Client: My target is a DUF6036 domain-containing protein from Rubritalea: MQNARELFESDLKIALQAASKAYDRKRFVVVGSASILASHPDAPGYLRLSADIDMFPIRRLKTETFKPGDEKVGQYSQFEVEHDFYVERVGDWTMLSQPEGWLERCVKYAIGEIEGHCLHPLDLAYNKTEAGREKDILFVAGMINEGIITSADLEKFIHNGCPHPELLEGVLKNYALVKERLRTS

My starting design is a 68-residue minibinder: MLDEDEKKELVAIFKIAADKEKAKGVDVEGEIYWASPNTVKSENKNYTMTLTDEGENLKLKIKKKEKN

Structure prediction before any mutation:
Amino acid sequence: MQNARELFESDLKIALQAASKAYDRKRFVVVGSASILASHPDAPGYLRLSADIDMFPIRRLKTETFKPGDEKVGQYSQFEVEHDFYVERVGDWTMLSQPEGWLERCVKYAIGEIEGHCLHPLDLAYNKTEAGREKDILFVAGMINEGIITSADLEKFIHNGCPHPELLEGVLKNYALVKERLRTS
Amino acid sequence: MLDEDEKKELVAIFKIAADKEKAKGVDVEGEIYWASPNTVKSENKNYTMTLTDEGENLKLKIKKKEKN
């Protein structure tokens, strides 16, 4: 039975090395909660709990070419048995609604020729706020409560960066849920 | 340059994005066509939507058409 565990920067390194071999690629975008490991490796344990590290290669793979790699490092792989987490290869479409410039803002985590372009904390928080699942809202609130980002910066980022103005109200609605979960001081 | 499989995949992603926006009340339904070798577009009375493969990422744009 899979359970989330606390991931460390060393797990990000292991994941990128394994993904590079499995997918025959050198450059990746790391998204989801594990992206914080590059910018804030000392984040509190509850912000580092995950069963996986989400990523996609830069220059994407054709659909047919990714399945052998998924079997090597993905869920139920021998990699997962050995490391107690797995690599989740996600589609690059996960970034379609992200504020412009997100790739340039990424925190680059390099291991020789291998590059993990990990979401900037504001981009990670925006991505999760837009998604709006309860676990995403709690994660963003945790980021603010731990001082990784400020609520003021995230609010400004949402207003200035939302790429689809007709949907801004929905993102702000989810942000209000984040604010409900902040420490009241 | 996109090959035939990549073109099919880009159109599939475009349809996924269009369905997501329609569920949010932004109806971008219209005939899907290639505006350039790397850009898929749909346009109706109210909205224009494009999806561009920029090599390192995908870029989605939705623009509401002005009314007079």
């Amino acid at each position: 039975m899979q359970n989330a565990r606390e991931l460390f920067e060393s797990d990000l390194k292991i994941a990128l090395q394994a993904a590079s071999k499995a997918y025959d690629r050198k450059r990746f975008v790391v998204v989801g909660s594990a992206s914080i490991l590059a910018s804030h490796p000392d984040a509190p344990g509850y912000l580092r709990l995950s069963a996986d590290i989400d990523m996609f290669p830069i220059r994407r793979l054709k659909t047919e070419t990714f399945k052998p790699g998924d079997e090597k490092v993905g869920q139920y792989s021998q990699f997962e048995v050995e490391h107690d987490f797995y690599v989740e290869r996600v589609g690059d479409w996960t970034m379609l609604s992200q504020p412009e410039g997100w790739l340039e803002r990424c925190v680059k985590y390099a291991i020789g020729e291998i590059e993990g372009h990990c979401l900037h904390p504001l981009d990670l928080a925006y991505n999760k706020t837009e998604a709006g699942r309860e676990k995403d809202i709690l994660f963003v609130a945790g980021m603010i409560n731990e001082g990784i980002i400020t609520s003021a910066d995230l609010e400004k980022f949402i207003h200035n960066g939302c790429p689809h103005p007709e949907l801004l109200e929905g993102v702000l609605k989810n942000y209000a849920l984040v604010k409900e979960r902040l420490r009241t001081s | 340059m996109l090959d035939e499989d990549e073109k099919k995949e880009l159109v599939a992603i475009f349809k996924i994005a269009a369905d997501k926006e329609k569920a949010k009340g932004v109806d971008v339904e219209g005939e899907i066509y290639w505006a350039s070798p790397n850009t898929v577009k749909s346009e109706n009375k109210n909205y224009t939507m494009t999806l561009t493969d920029e090599g390192e990422n995908l870029k989605l744009k939705i623009k509401k058409k002005e009314k007079n």

What does the site look like?

Consultant: The target offers hydrophobic side chains (Ile58, Trp93, Leu96, Trp102, Leu103, Leu167), basic ones (Arg27, Arg59, Arg60, Lys62), acidic ones (Asp92, Glu100, Glu130, Glu166) and the ring of His164. All structures and outcomes here come from computation, not from experiment.

Client: The first round changes binder Asp5 to Asn, Glu56 to Val and Asn57 to Ser. What happens?

Consultant: It underperforms the start in silico, so the start remains the incumbent, our best so far. The changes remove negative charges from the first helix and a loop, but neither design has a reliable placement on the target to explain the result.

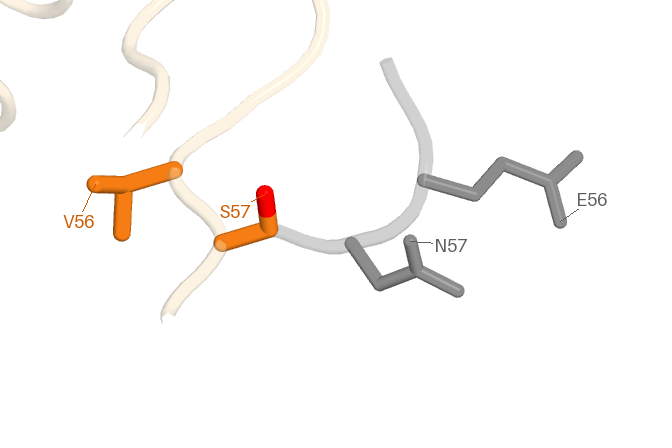
Glu56 to Val and Asn57 to Ser, old binder overlaid on the new pose, with old side chains gray, new ones orange and no target residues (blue when present) within range. Here and below, any dashes link polar atoms that lie close in one sampled model; a bond that most other predictions lack is treated as absent in the text.

Client: What about Asp53 to Gln, Ile62 to Thr and Lys64 to His?

Consultant: This set also underperforms. The changes lie in the third and fourth strands, and with the pose still uncertain, I cannot trace the loss to any contact.

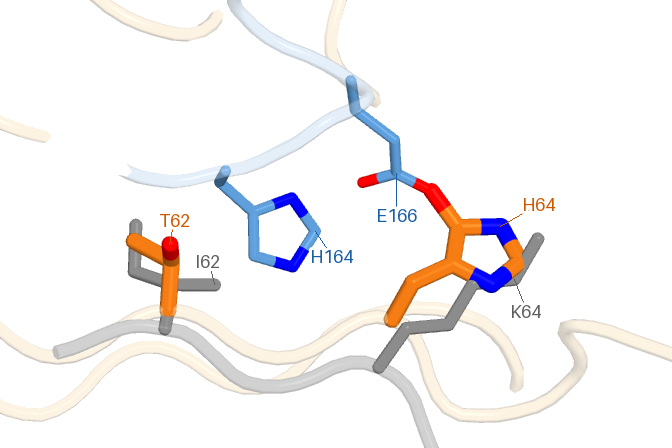
Lys64 to His and Ile62 to Thr, with target His164 and Glu166.

Client: And Leu60 to Tyr?

Consultant: The incumbent outperforms it. A larger, aromatic side chain on the fourth strand leaves the binder's placement unresolved.

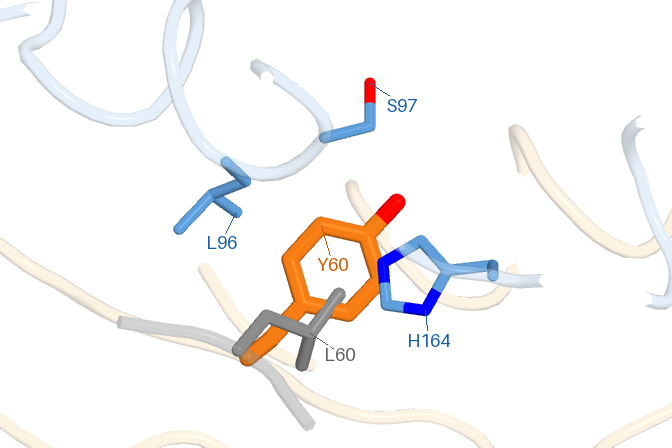
Leu60 to Tyr, with target Leu96, Ser97 and His164.

Client: How do Glu6 to Lys, Lys20 to Asn and Lys24 to Ile fare?

Consultant: Together they underperform. They reverse one charge and remove two along the first helix, again with no dependable pose to interpret.

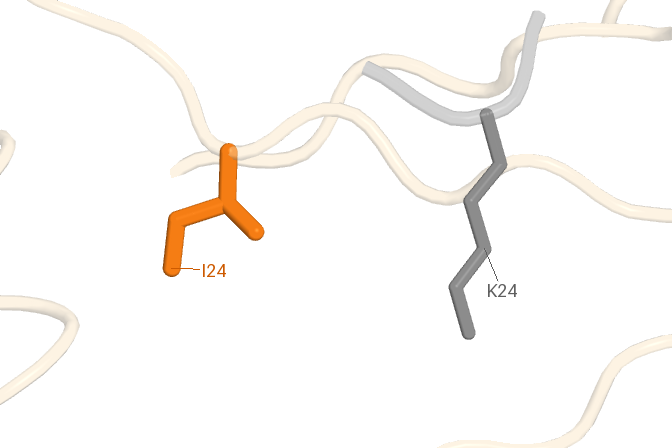
Lys24 to Ile, old binder overlaid on the new pose, with no target residue near enough to draw.

Client: What does Asp53 to Gln do alone?

Consultant: It roughly ties with the incumbent and is not kept. Neutralizing this third-strand acid does not settle where the binder sits.

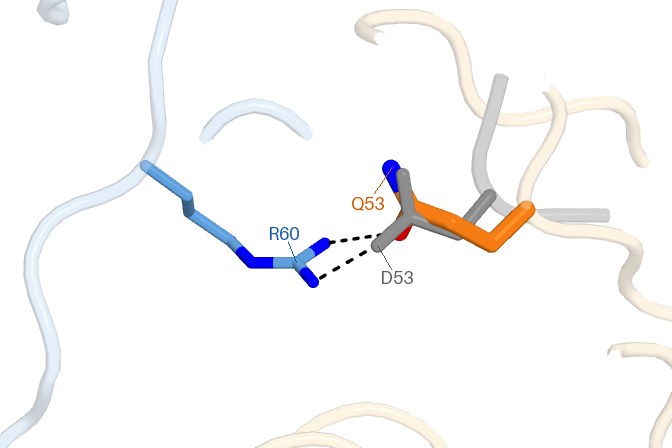
Asp53 to Gln, with target Arg60.

Client: What about Glu21 to Phe?

Consultant: It outperforms the start in silico by a wide margin and becomes the incumbent. The binder now has a credible pose, with Phe21, on the first helix, resting against target His164 and Leu167. An aromatic ring probably suits these neighbors because it can cover their surfaces without the cost of burying a charge.

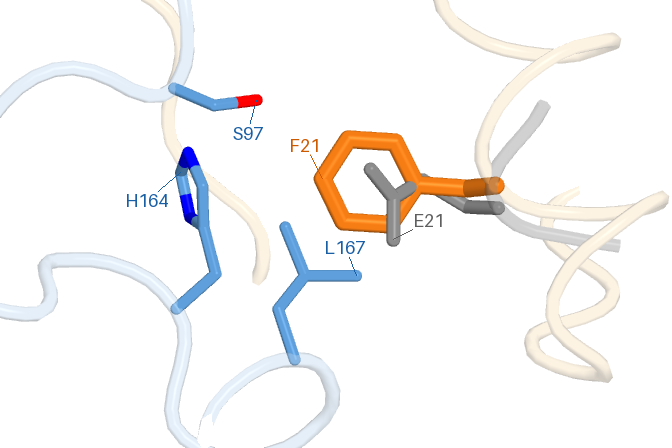
Glu21 to Phe, with target Ser97, His164 and Leu167.

Client: On that background, what comes of Leu60 to Ser?

Consultant: The two come out about level, so leucine stays. Leu60 packs against target Leu96 and His164, whereas serine hydrogen-bonds to the former's backbone and to the latter. Polar bonds to the same partners seem to compensate for the lost packing.

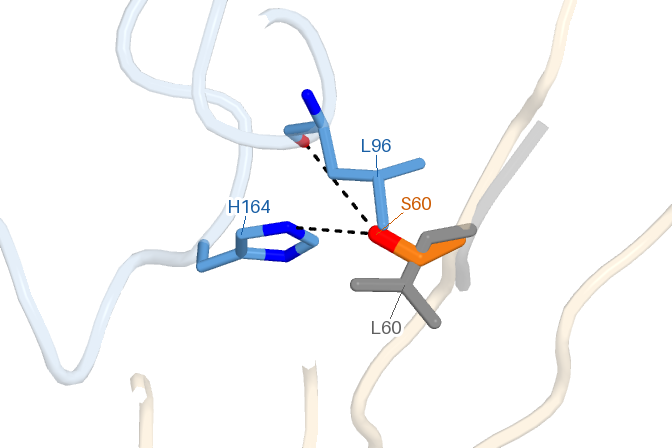
Leu60 to Ser, with target Leu96 and His164.

Client: And Glu56 to Met?

Consultant: That underperforms badly. Methionine preserves this loop's packing against target Ile58 but cannot form glutamate's salt bridge with target Arg27. Binder Glu9 also loses target Lys62 and Thr63. New packing elsewhere, on target Trp93 and Leu96, does not compensate, which suggests the charge pair matters.

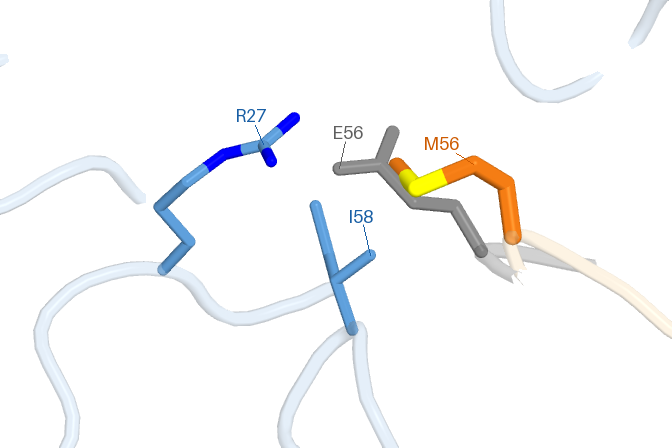
Glu56 to Met, with target Arg27 and Ile58.

Client: Suppose Ile13 to Pro, Leu58 to Lys and Leu60 to Gly come together?

Consultant: The design underperforms heavily, and its pose becomes unreliable. Previously, Ile13 met target Asp92, Leu58 grazed target Leu96, and Leu60 lay against target Leu96 and His164. Proline can disrupt a helix, glycine can loosen a strand, and lysine brings charge to a nonpolar contact, so any could contribute.

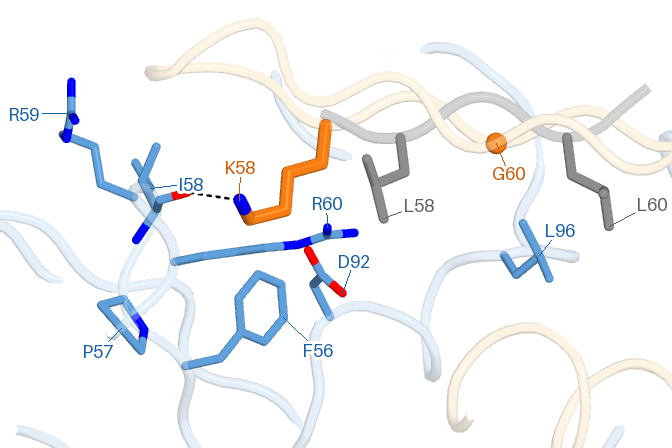
Leu58 to Lys and Leu60 to Gly, with target residues including Ile58, Arg60, Asp92 and Leu96.

Client: How about Leu60 to Ile?

Consultant: The incumbent far outperforms it. Isoleucine retains target Leu96 but loses target His164, while binder Glu6 and Glu9 lose target Leu61 and Lys62, respectively. Branching closer to the backbone may spoil the fit. Since serine reaches both of leucine's partners and holds level, engaging both may matter more than hydrophobicity.

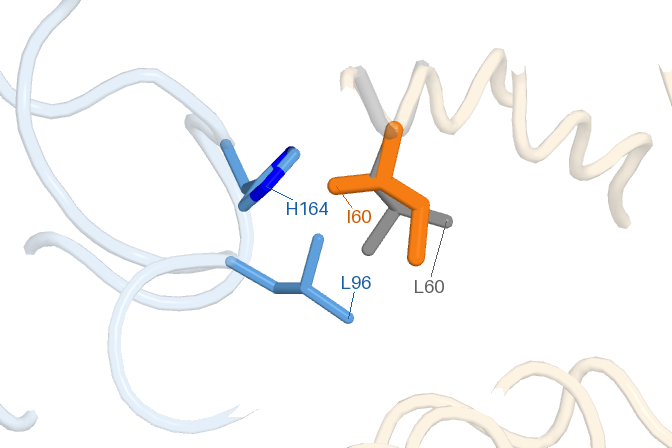
Leu60 to Ile, with target Leu96 and His164.

Client: What follows from Ala18 to Ile, Lys45 to Asp and Asn57 to Ile?

Consultant: This round outperforms the incumbent in silico, and all three changes carry forward. Where Asn57 only brushes target Trp102, Ile57 packs from its loop against target Trp102 and Leu103. Binder Asp53 gains a salt bridge with target Arg60, and binder Ile13 gains packing on target Arg60 and Trp93, though some contacts with target Leu61 and Lys62 go. Positions 18 and 45 make no lasting target contact, so Ile57 is the likeliest contributor, but it is not isolated.

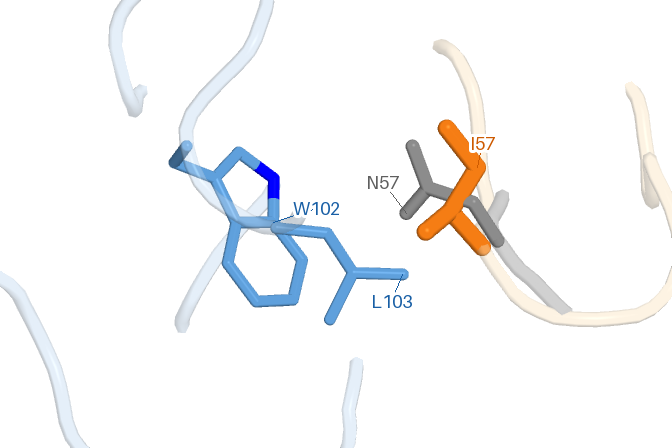
Asn57 to Ile, with target Trp102 and Leu103.

Client: And Phe21 to Leu?

Consultant: It performs about the same, and Phe21 stays. Leucine keeps target Leu167 but gives up target His164, which binder Ile62 picks up. The salt bridge to target Glu130 passes from binder Lys20 to Lys24. A hydrophobic side chain apparently suffices here, even without a ring.

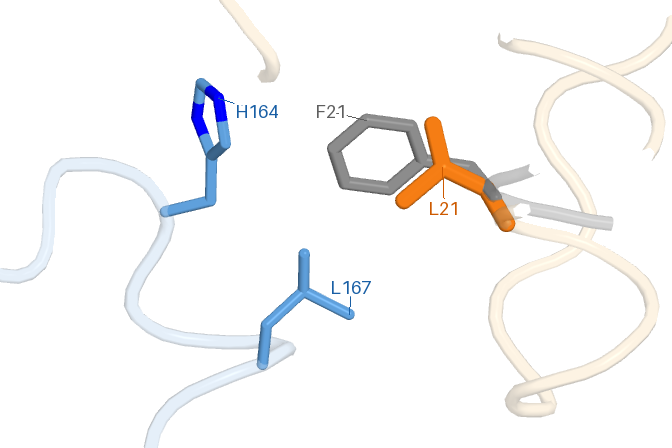
Phe21 to Leu, with target His164 and Leu167.

Client: What of Lys15 to Glu, Ser36 to Ala and Lys61 to Thr?

Consultant: They underperform. None of these positions touches the target steadily, before or after, so direct contacts offer no explanation. The effect may be indirect: binder Lys59 loses its salt bridge with target Glu100, and binder Ile57 slips off target Leu103.

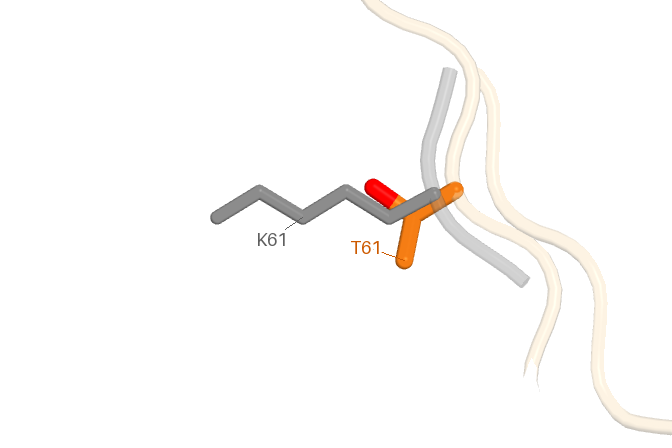
Lys61 to Thr, with no target residue within drawing range.

Client: How does the round with Leu2 to Val, Ile57 to Phe and Ile62 to Leu go?

Consultant: It underperforms by a large margin. Phe57 adds target Phe56 and Ile58 to isoleucine's partners, Leu62 settles against target Glu166, and position 2 loses a faint touch on target Arg59. Meanwhile, binder Glu6 and Asp53 lose their salt bridges to that arginine. The bulkier ring may shift the binder, though the three changes cannot be separated.

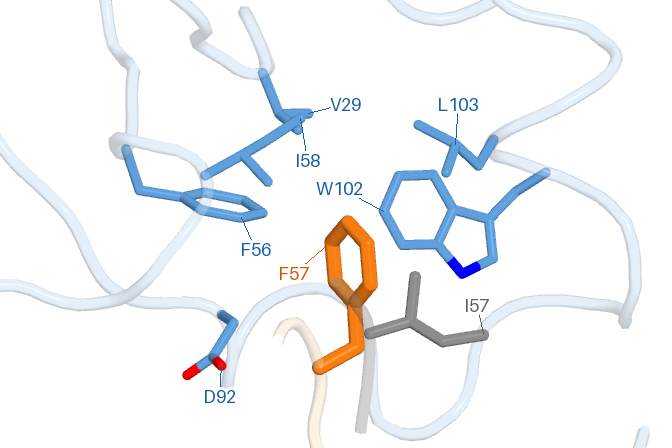
Ile57 to Phe, with target residues including Phe56, Ile58, Trp102 and Leu103.

Client: What about Leu2 to Asp, Phe21 to Asp and Ile62 to Tyr?

Consultant: The incumbent greatly outperforms this variant. Asp21 loses target His164 and sets a charge against target Leu167, plausibly a costly pairing. Tyr62 packs against target Pro163 and His164, but Asp2 makes no steady contact, and salt bridges to target Arg59 and Lys62 vanish as others form. The blame may be shared.

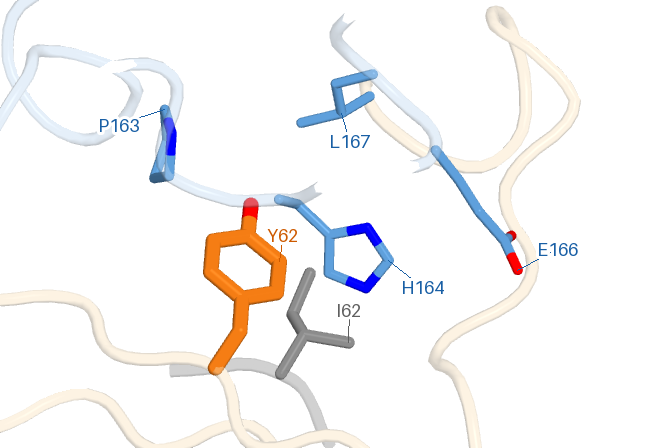
Ile62 to Tyr, with target Pro163, His164, Glu166 and Leu167.

Client: And Ile18 to Ala, Phe21 to Glu and Ile57 to Asn?

Consultant: These reversions underperform sharply in silico. Glu21 only skims target Ser97, His164 and Leu167, Asn57 hardly reaches target Trp102 and Leu103, and position 18 still has no stable contact. That fits a need for hydrophobic packing at these patches, without showing each one's share.

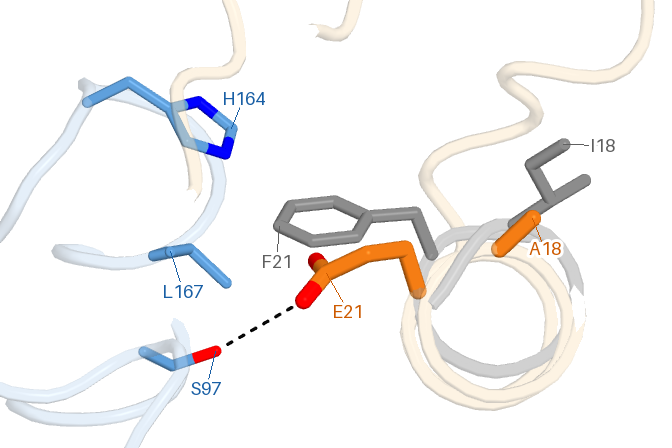
Phe21 to Glu and Ile18 to Ala, with target Ser97, His164 and Leu167.

Client: Which design is best overall?

Consultant: The one carrying Ala18 to Ile, Glu21 to Phe, Lys45 to Asp and Asn57 to Ile. It far outperforms the start in silico and has a confidently predicted interface: MLDEDEKKELVAIFKIAIDKFKAKGVDVEGEIYWASPNTVKSENDNYTMTLTDEGEILKLKIKKKEKN

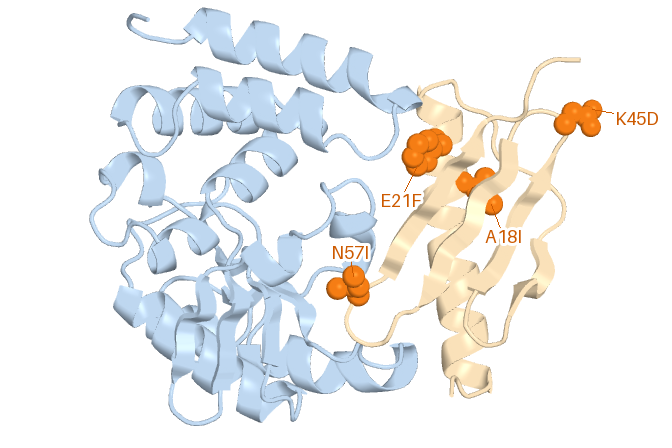
The whole final complex, target pale blue and binder pale orange, with side chains that differ from the start as orange spheres.

Client: So what does this target want from a binder?

Consultant: The predictions favor a hydrophobic side chain, Phe or Leu, at binder position 21 against target Leu167. They also favor Leu or Ser at 60, reaching both target Leu96 and His164, and, less certainly, Ile at 57 against target Trp102 and Leu103. Binder Ile13 and Ile16 cover target Trp93.

Around that packing, they favor complementary charges. Binder Glu56 pairs with target Arg27, binder Glu6 and Asp53 with target Arg59, and binder Lys20 and Lys59 with target Glu130 and Glu100, respectively. They disfavor an acid at 21, Met in place of Glu56, and Ile at 60. Proline in the first helix and Phe at 57 also warrant caution, though each appears only alongside other changes.